The target is a DinB family protein from Ignavibacteriaceae.

Target sequence: MFQELKQTLSSQFLAAIKMLENAIDICPQNVWNQGKDFYDFWYITYHTLFFIDFYLTDSPDDYKQFGEIGLTELDPEGILPHRVFTKDELKSFLEHCRVKCKNTINNLDTEKAASNYKFGSLEMTYLELLFYNMRHVQHHTGQLNLILRQQINSAPKWVRSSV

Starting minibinder sequence: GDDDESDDDRQRRLRRRLFQLFKKFMFQYLDEEGGDPDEEAFLAWLANESDEAREFAREALELGLLSEIFMMAVF

The predicted pose of the binder on its target:
């Protein structure tokens, strides 16, 4: 049943976003930014949120940046952000992603689910992209949880499902 | 010269530049059909990108930085 599929997908995708939110919430400031740039906690968080938002858009050409975050993750010259994003900024971005996730899945129909998504060499149905997006969130959240385990001997509890 | 640059500052500058080159490599790789990027492909690309990039590749290997950079190989 397609409606049950949508409810199941929403439950698990929102659980992944909740796990990411919980990792942000417990991260101390001295772990958030350690001057490592590309594997700092703040950068992995930013990268993860950016692609949640990007892959929840109907096509790459329709994507618009969130607030003042910019588009450095899409720059073909590899430009890095020129500042550290704060926890408050990225939590606002996360809330935007959560709402967009709910709306995208609530409005999903069988035609859209079967439609083709293409971003460079990445090509799949929109339905598969939703699973790909959720898997990407969980992958990087796992990296964040490992950083927390190593740095503060703690990480957030597993979230089985969310609404 | 670089007589006043600390080892920590030099390593930070190297990490930033190397990661910028990594992102550029990934975008070129995304424009191609087929294949997943790996460390060997990135090193080969660096060697052909410029004399500067080739020197950064050598330093990255000496400092063991490639594993850390490839943490971000998932998009």
């Amino acid at each position: 049943m397609f409606q049950e599929l949508k409810q199941t997908l929403s439950s698990q995708f929102l659980a992944a976003i909740k796990m990411l939110e919980n990792a942000i919430d417990i991260c101390p400031q001295n772990v958030w930014n350690q001057g490592k740039d590309f594997y700092d906690f703040w950068y992995i968080t930013y990268h993860t949120l950016f692609f949640i938002d990007f892959y929840l858009t109907d096509s790459p050409d329709d994507y618009k940046q969130f607030g003042e975050i910019g588009l450095t993750e899409l720059d073909p010259e590899g430009i890095l952000p020129h500042r550290v994003f704060t926890k408050d900024e990225l939590k606002s971005f996360l809330e935007h992603c959560r709402v967009k996730c709910k709306n995208t899945i609530n409005n999903l129909d069988t035609e859209k689910a079967a439609s083709n998504y293409k971003f460079g060499s990445l090509e799949m149905t929109y339905l598969e992209l939703l699973f790909y997006n959720m898997r990407h969130v969980q992958h990087h959240t796992g990296q964040l949880n490992l950083i927390l385990r190593q740095q503060i001997n703690s990480a957030p509890k597993w979230v089985r499902s969310s609404v | 010269g670089d007589d006043d640059e600390s080892d920590d500052d030099r390593q930070r500058r190297l990490r930033r530049r190397l990661f910028q080159l990594f992102k550029k490599f990934m975008f070129q790789y995304l424009d191609e059909e087929g294949g997943d990027p790996d460390e060997e492909a990135f090193l080969a690309w660096l060697a052909n990108e410029s004399d500067e990039a080739r020197e950064f590749a050598r330093e990255a290997l000496e400092l063991g930085l490639l594993s850390e950079i490839f943490m971000m190989a998932v998009f």

All structures and outcomes here are computed from predicted models of the interface, not measured.

The first step makes R16V and Q20G in the binder's helix 1. R16 forms a salt bridge with target D37 and leans on target L80, while Q20 rests against target G78. Under these edits, predicted affinity falls, so the start remains the running best. V16 reaches only D37, without the charge pairing, and G20 hardly meets the target; either shortening could be responsible.

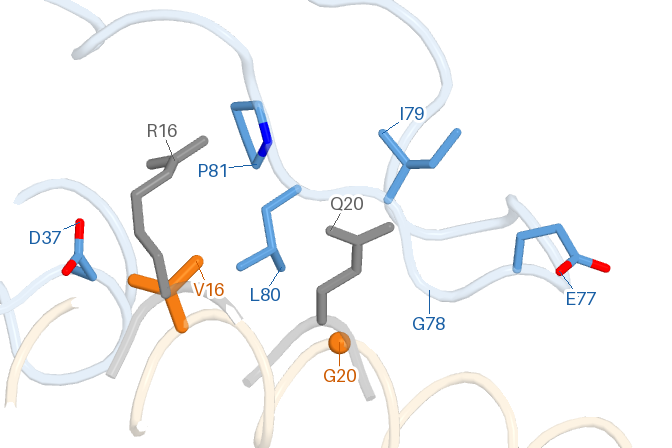
R16V and Q20G near target D37, G78 and L80, with old side chains gray, new ones orange and target residues blue. These views use one predicted model apiece and draw its polar contacts as dashes; the description keeps to bonds found in a majority of the models.

Next come F19I, D31E, I69M and F75W. F19 lies against target F38, Y43 and L80, I69 in helix 4 against F38, and the terminal F75 against H47 and F51; D31 has no stable contact. Following these edits, modelled binding is enhanced, and all four enter the running best. I19 keeps F38 and L80, while the backbones of M69 and W75 gain hydrogen bonds to target Y39 and Y55, respectively. Those bonds may help, though no edit is isolated.

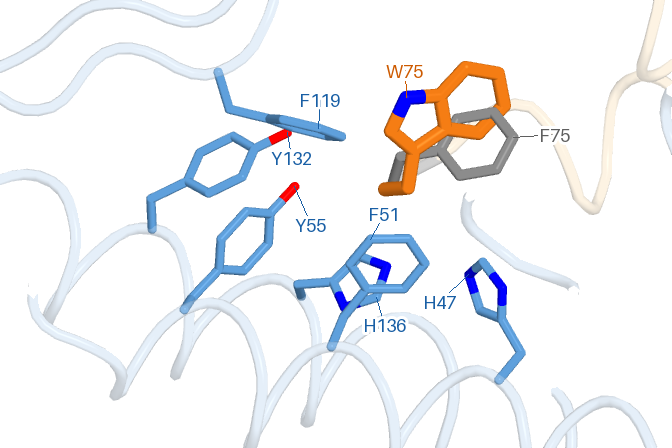
F75W among target H47, F51, Y55 and Y132.

The third step combines I19F, P37I, E68P and M71D. I19 touches target F38 and L80, E68 touches Y39, M71 bonds through its backbone to Q143, and P37 has no lasting partner. For this variant, expected binding strength shrinks. F19 regains target Y43, but D71 only grazes Q143. Losing that bond, or straining helix 4 with proline, may outweigh the recovered packing.

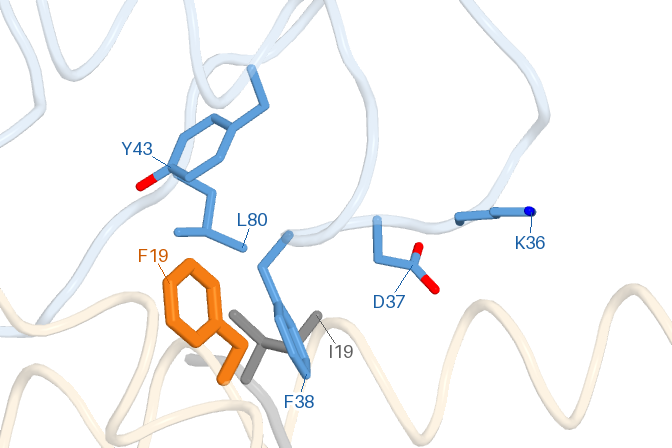
I19F beside target F38, Y43 and L80.

E49Y, off the interface in helix 2, is then paired with E68R, beside target Y39. According to the prediction, the binder is about as good at holding the target as before, and neither edit is kept. R68 still lies against Y39, suggesting that this contact tolerates either charge.

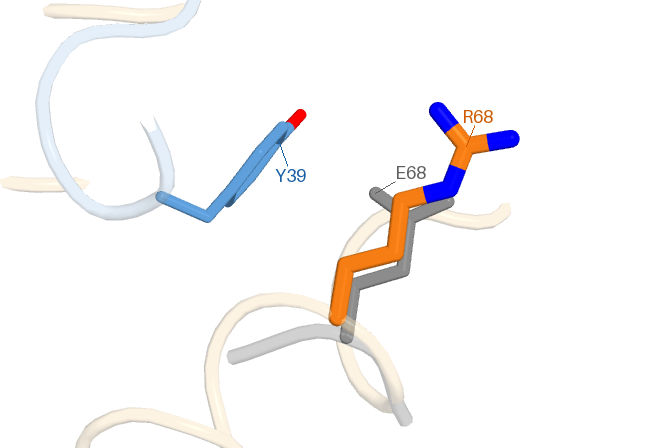
E68R beside target Y39.

E68R returns with W75F, replacing the tryptophan that rests on target F51. Under this pair, computed affinity hardly moves, and the running best stands. F75 adds contact with target H47 and preserves the bonds to Y55 and Y132, which come from the backbone and apparently accommodate either ring.

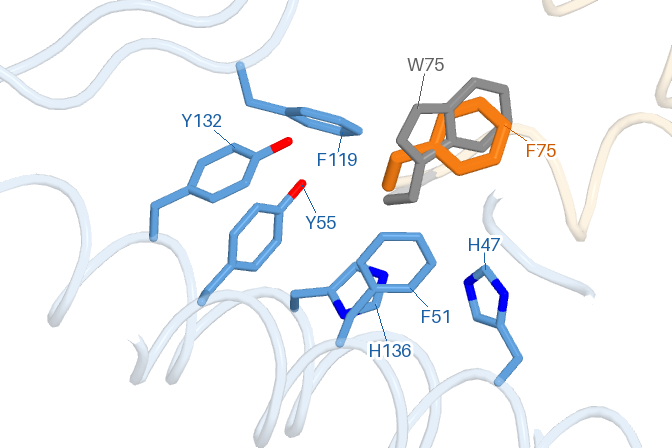
W75F near target H47, F51, Y55 and Y132.

The next step makes K23E and M69P. K23 pairs with target E73 and hydrogen-bonds to Y43 and the I79 backbone; M69 has its backbone bond to target Y39. Following these edits, predicted binding is sharply reduced, with no reliable placement of the binder. Glutamate probably repels E73, and proline may distort helix 4.

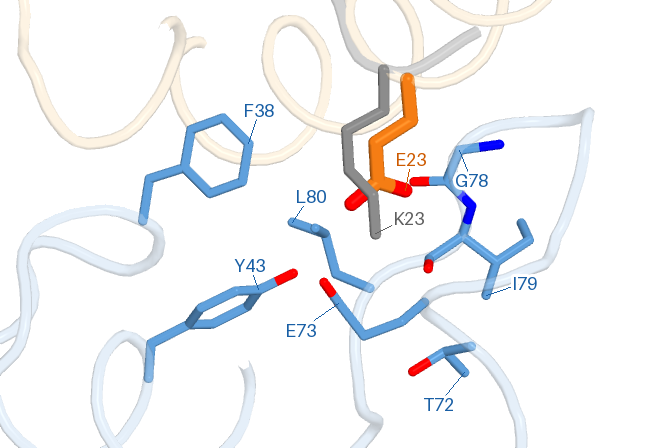
K23E overlaid on the earlier design's pose, near target Y43, E73 and I79.

R16Y and G34Q alter the arginine touching target D37 and L80 and a loop glycine skimming target S121. For this variant, modelled binding strength shrinks greatly. Y16 retains L80 but loses the salt bridge, and new bonds from binder L30 and E33 to S121 do not compensate. As in the first step, removing this positive charge may be costly.

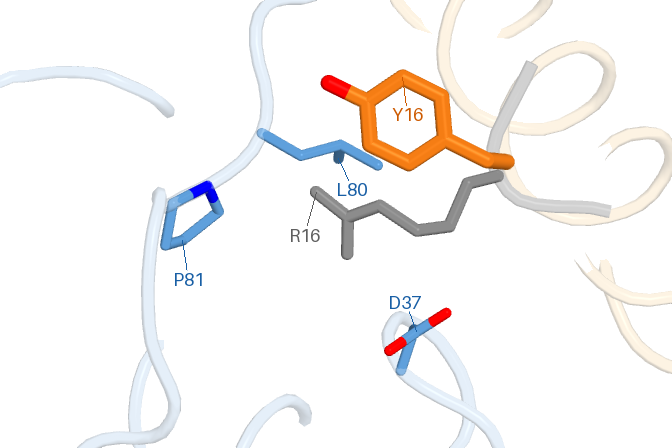
R16Y beside target D37, L80 and P81.

Now E68R, next to target Y39, comes with E59L, at a helix 3 position lacking steady contact. According to the prediction, the pair makes the binder better at holding the target, and both are carried forward. Binder K23 gains a bond to the target T72 backbone, while M69 and M71 settle against target F38 and Q143. Similar contacts appeared in the neutral E68R variants, so they do not fully explain the gain. Leucine might stabilize the binder's own fold.

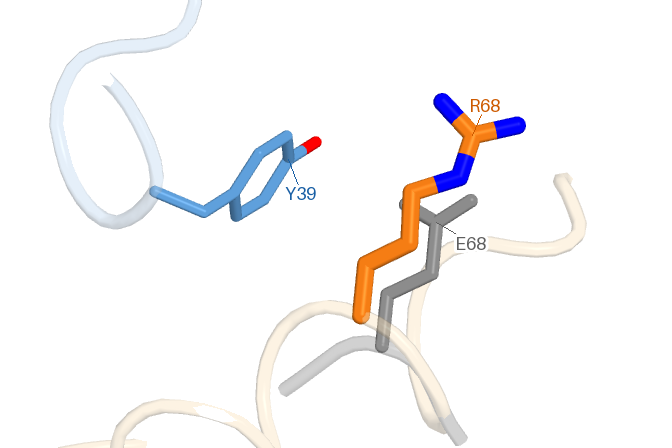
E68R next to target Y39.

F27L and M72Q follow. F27 rests on target P76, and M72 nestles among target F38, Y43, I44 and H47. Under these edits, expected affinity drops steeply. L27 shifts to target L74, Q72 leaves the helical residues for F38 and Y39, and binder M71 loses its hold on Q143. A polar amide probably suits this largely hydrophobic pocket poorly.

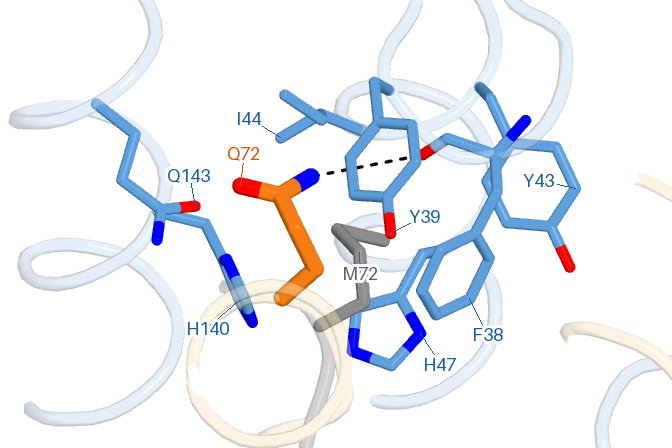
M72Q among target F38, Y39, Y43, I44 and H47.

R15E is tried with M69P, where R15 bonds to the target G35 backbone and M69 touches target F38. Following these edits, computed binding is greatly reduced, and no dependable arrangement emerges. Proline is again suspect, although a glutamate near target D37 and D40 could also be unfavorable.

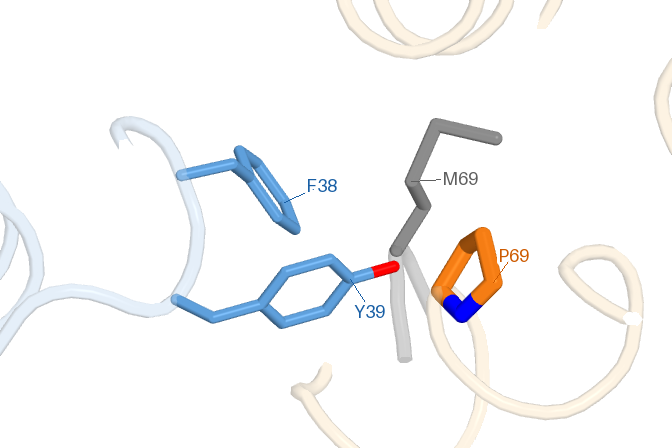
M69P beside target F38 and Y39.

R15M and M69R revisit those positions, joined by M71I, whose methionine contacts target Y39 and Q143. For this variant, predicted binding strength shrinks markedly. None of the new residues engages the target firmly, and the unedited binder M72 loses target Y43, I44 and H47. That suggests helix 4 has been unseated.

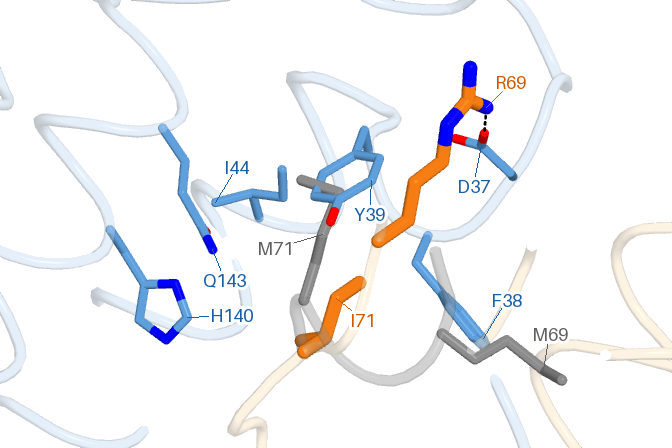
M71I and M69R near target F38, Y39 and Q143.

M69I and W75F restore starting residues at positions touching target F38 and F51, respectively. According to the prediction, they make the binder worse at holding the target. Both contacts survive and F75 adds target H47, so the contacts leave this decline unexplained.

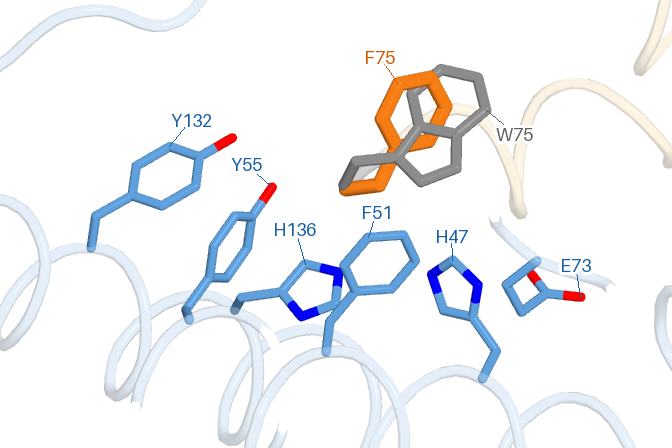
W75F among target H47, F51, Y55 and Y132.

Another step combines Q20K, K23W, V74H and W75D. Q20 and K23 hold the target loop around G78, with K23 also pairing with E73; V74 lies against target H136 and H139, and W75 against F51. Under these edits, modelled affinity plunges, and the binder's position becomes uncertain. Tryptophan cannot replace lysine's charge, nor aspartate an aromatic surface, so both regions may suffer.

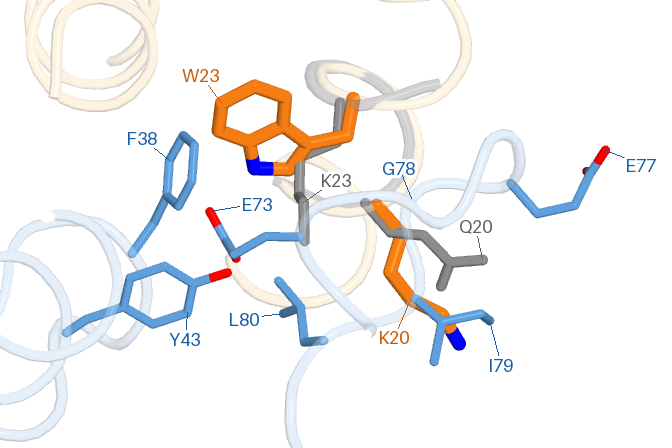
K23W and Q20K overlaid on the earlier design's pose, near target E73, E77 and G78.

E49Y, E55Q and L66F change residues in helices 2, 3 and 4 that make no consistent target contact. Following these edits, predicted binding is enhanced, and this becomes the running best. The new residues also stay off the target, but binder R15 now forms a salt bridge with target D40 and bonds to the F38 backbone. The benefit is presumably indirect, perhaps through how the helices sit together.

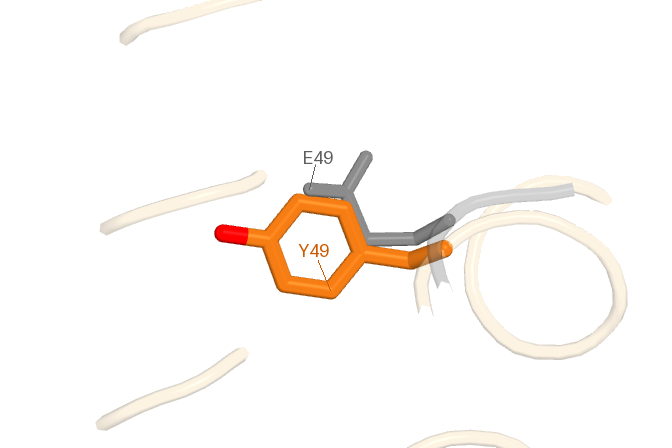
E49Y, with no target residue near enough to draw.

Next are I19V, K23L, M72H and W75Q. I19 touches target F38, Y39 and L80, K23 pairs with E73, M72 fills the pocket by I44, and W75 covers F51. For this variant, expected binding strength shrinks severely, with no trustworthy bound structure. Removing the salt bridge while making two hydrophobic anchors more polar is a plausible cause.

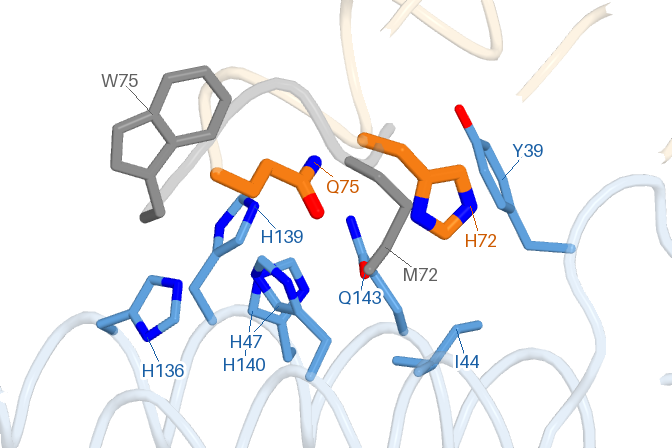
M72H and W75Q overlaid on the earlier design's pose, near target I44, H47, H136 and H140.

I19W, Q20S, K24L and F27N run along helix 1, where I19 meets target F38, Y39 and L80 and the others line the target loop from D75 to I79. According to the prediction, the binder becomes much worse at holding the target. S20 keeps a bond to the E77 backbone, but L24 and N27 merely brush P76, and binder K23 loses target Y43. The helix seems to fit the loop less closely.

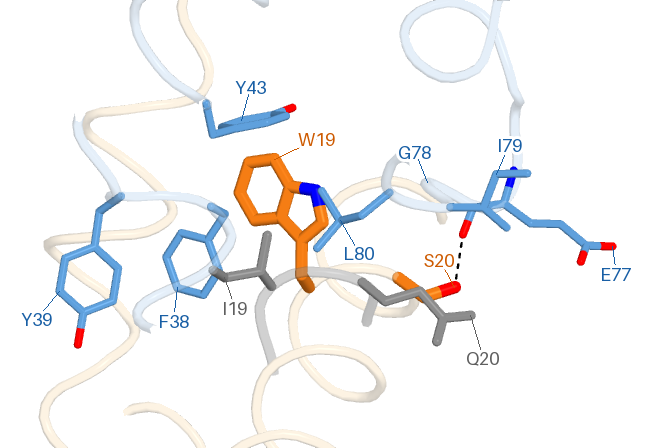
I19W and Q20S near target F38, Y39, E77 and L80.

R15K, L65Y and M69W replace residues that all touch target F38, with R15 also pairing with D40. Under these edits, computed affinity falls a long way. K15 turns to target K36, Y65 disengages, and W69 lies on target Y39. All three thus abandon F38, and the larger aromatics may not fit around it.

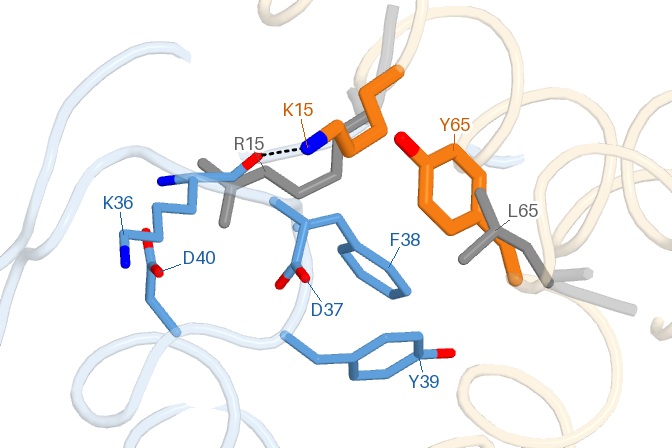
R15K and L65Y near target K36, F38 and D40.

Q11R, K23R and W75P change a residue without stable contact, the partner of target E73, and the ring on target F51. Following these edits, modelled binding is strongly reduced. R23 keeps lysine's partners and adds bonds to the target backbone, but P75 loses target Y55 and binder R15 loses F38 and D40. Those losses may dominate, so arginine itself cannot be judged.

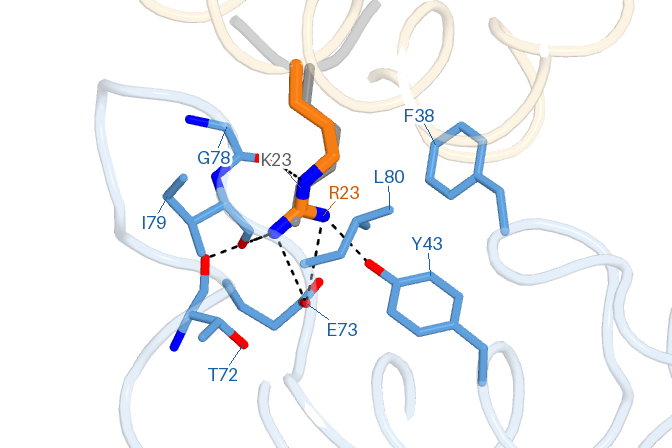
K23R among target Y43, T72, E73, G78 and I79.

I19L, K23Q, V74T and W75I alter the residues facing target F38, E73, H136 and F51, respectively. For this variant, predicted binding strength shrinks sharply. L19 preserves its packing and T74 still bonds to the target histidines, but Q23 lacks the salt bridge, I75 loses target Y132, and binder R15 releases D40. The missing charge pairs probably contribute.

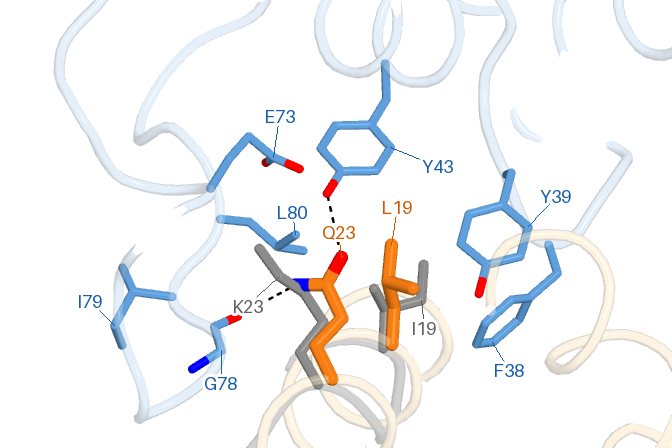
K23Q and I19L near target F38, Y43, E73 and L80.

The best design overall carries F19I, D31E, E49Y, E55Q, E59L, L66F, E68R, I69M and F75W, and is predicted to bind far better than the start, with a confidently modelled interface.

Final sequence: GDDDESDDDRQRRLRRRLIQLFKKFMFQYLEEEGGDPDEEAFLAWLANYSDEARQFARLALELGLFSRMFMMAVW

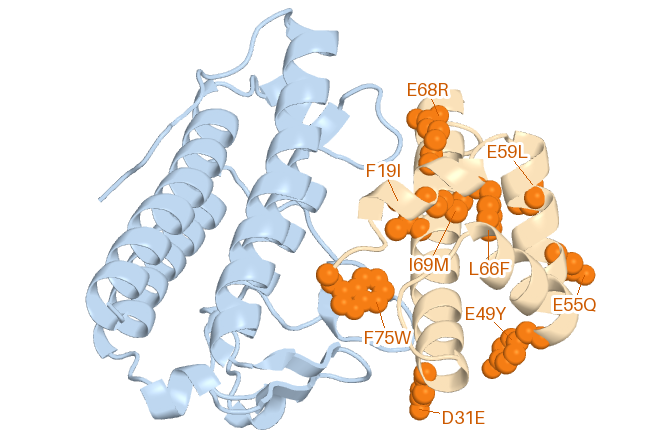
The whole final complex, target pale blue and binder pale orange, with side chains that differ from the start as orange spheres.

The predictions favor a binder whose helix 1 brings positive charge to the target's acidic residues: K23 to E73, R15 to D40, and R16 near D37 and L80. Alongside them, they favor a hydrophobic I19 against target F38 and L80, with Q20, K24 and F27 following the target's D75 to I79 loop. In helix 4 they prefer nonpolar, nonaromatic side chains, with L65 and M69 on target F38, M71 on Y39 and Q143, and M72 among Y43, I44 and H47. At the tail, V74 meets the target histidines and the aromatic W75 covers target F51 while its backbone bonds to Y55 and Y132. Positions off the interface can also help.

Since the edits came in groups, individual preferences remain inferences. The predictions nonetheless argue against removing the charge at binder positions 15, 16 or 23, putting proline in helix 4, crowding target F38 with large rings, or placing polar side chains at binder positions 71, 72 and 75.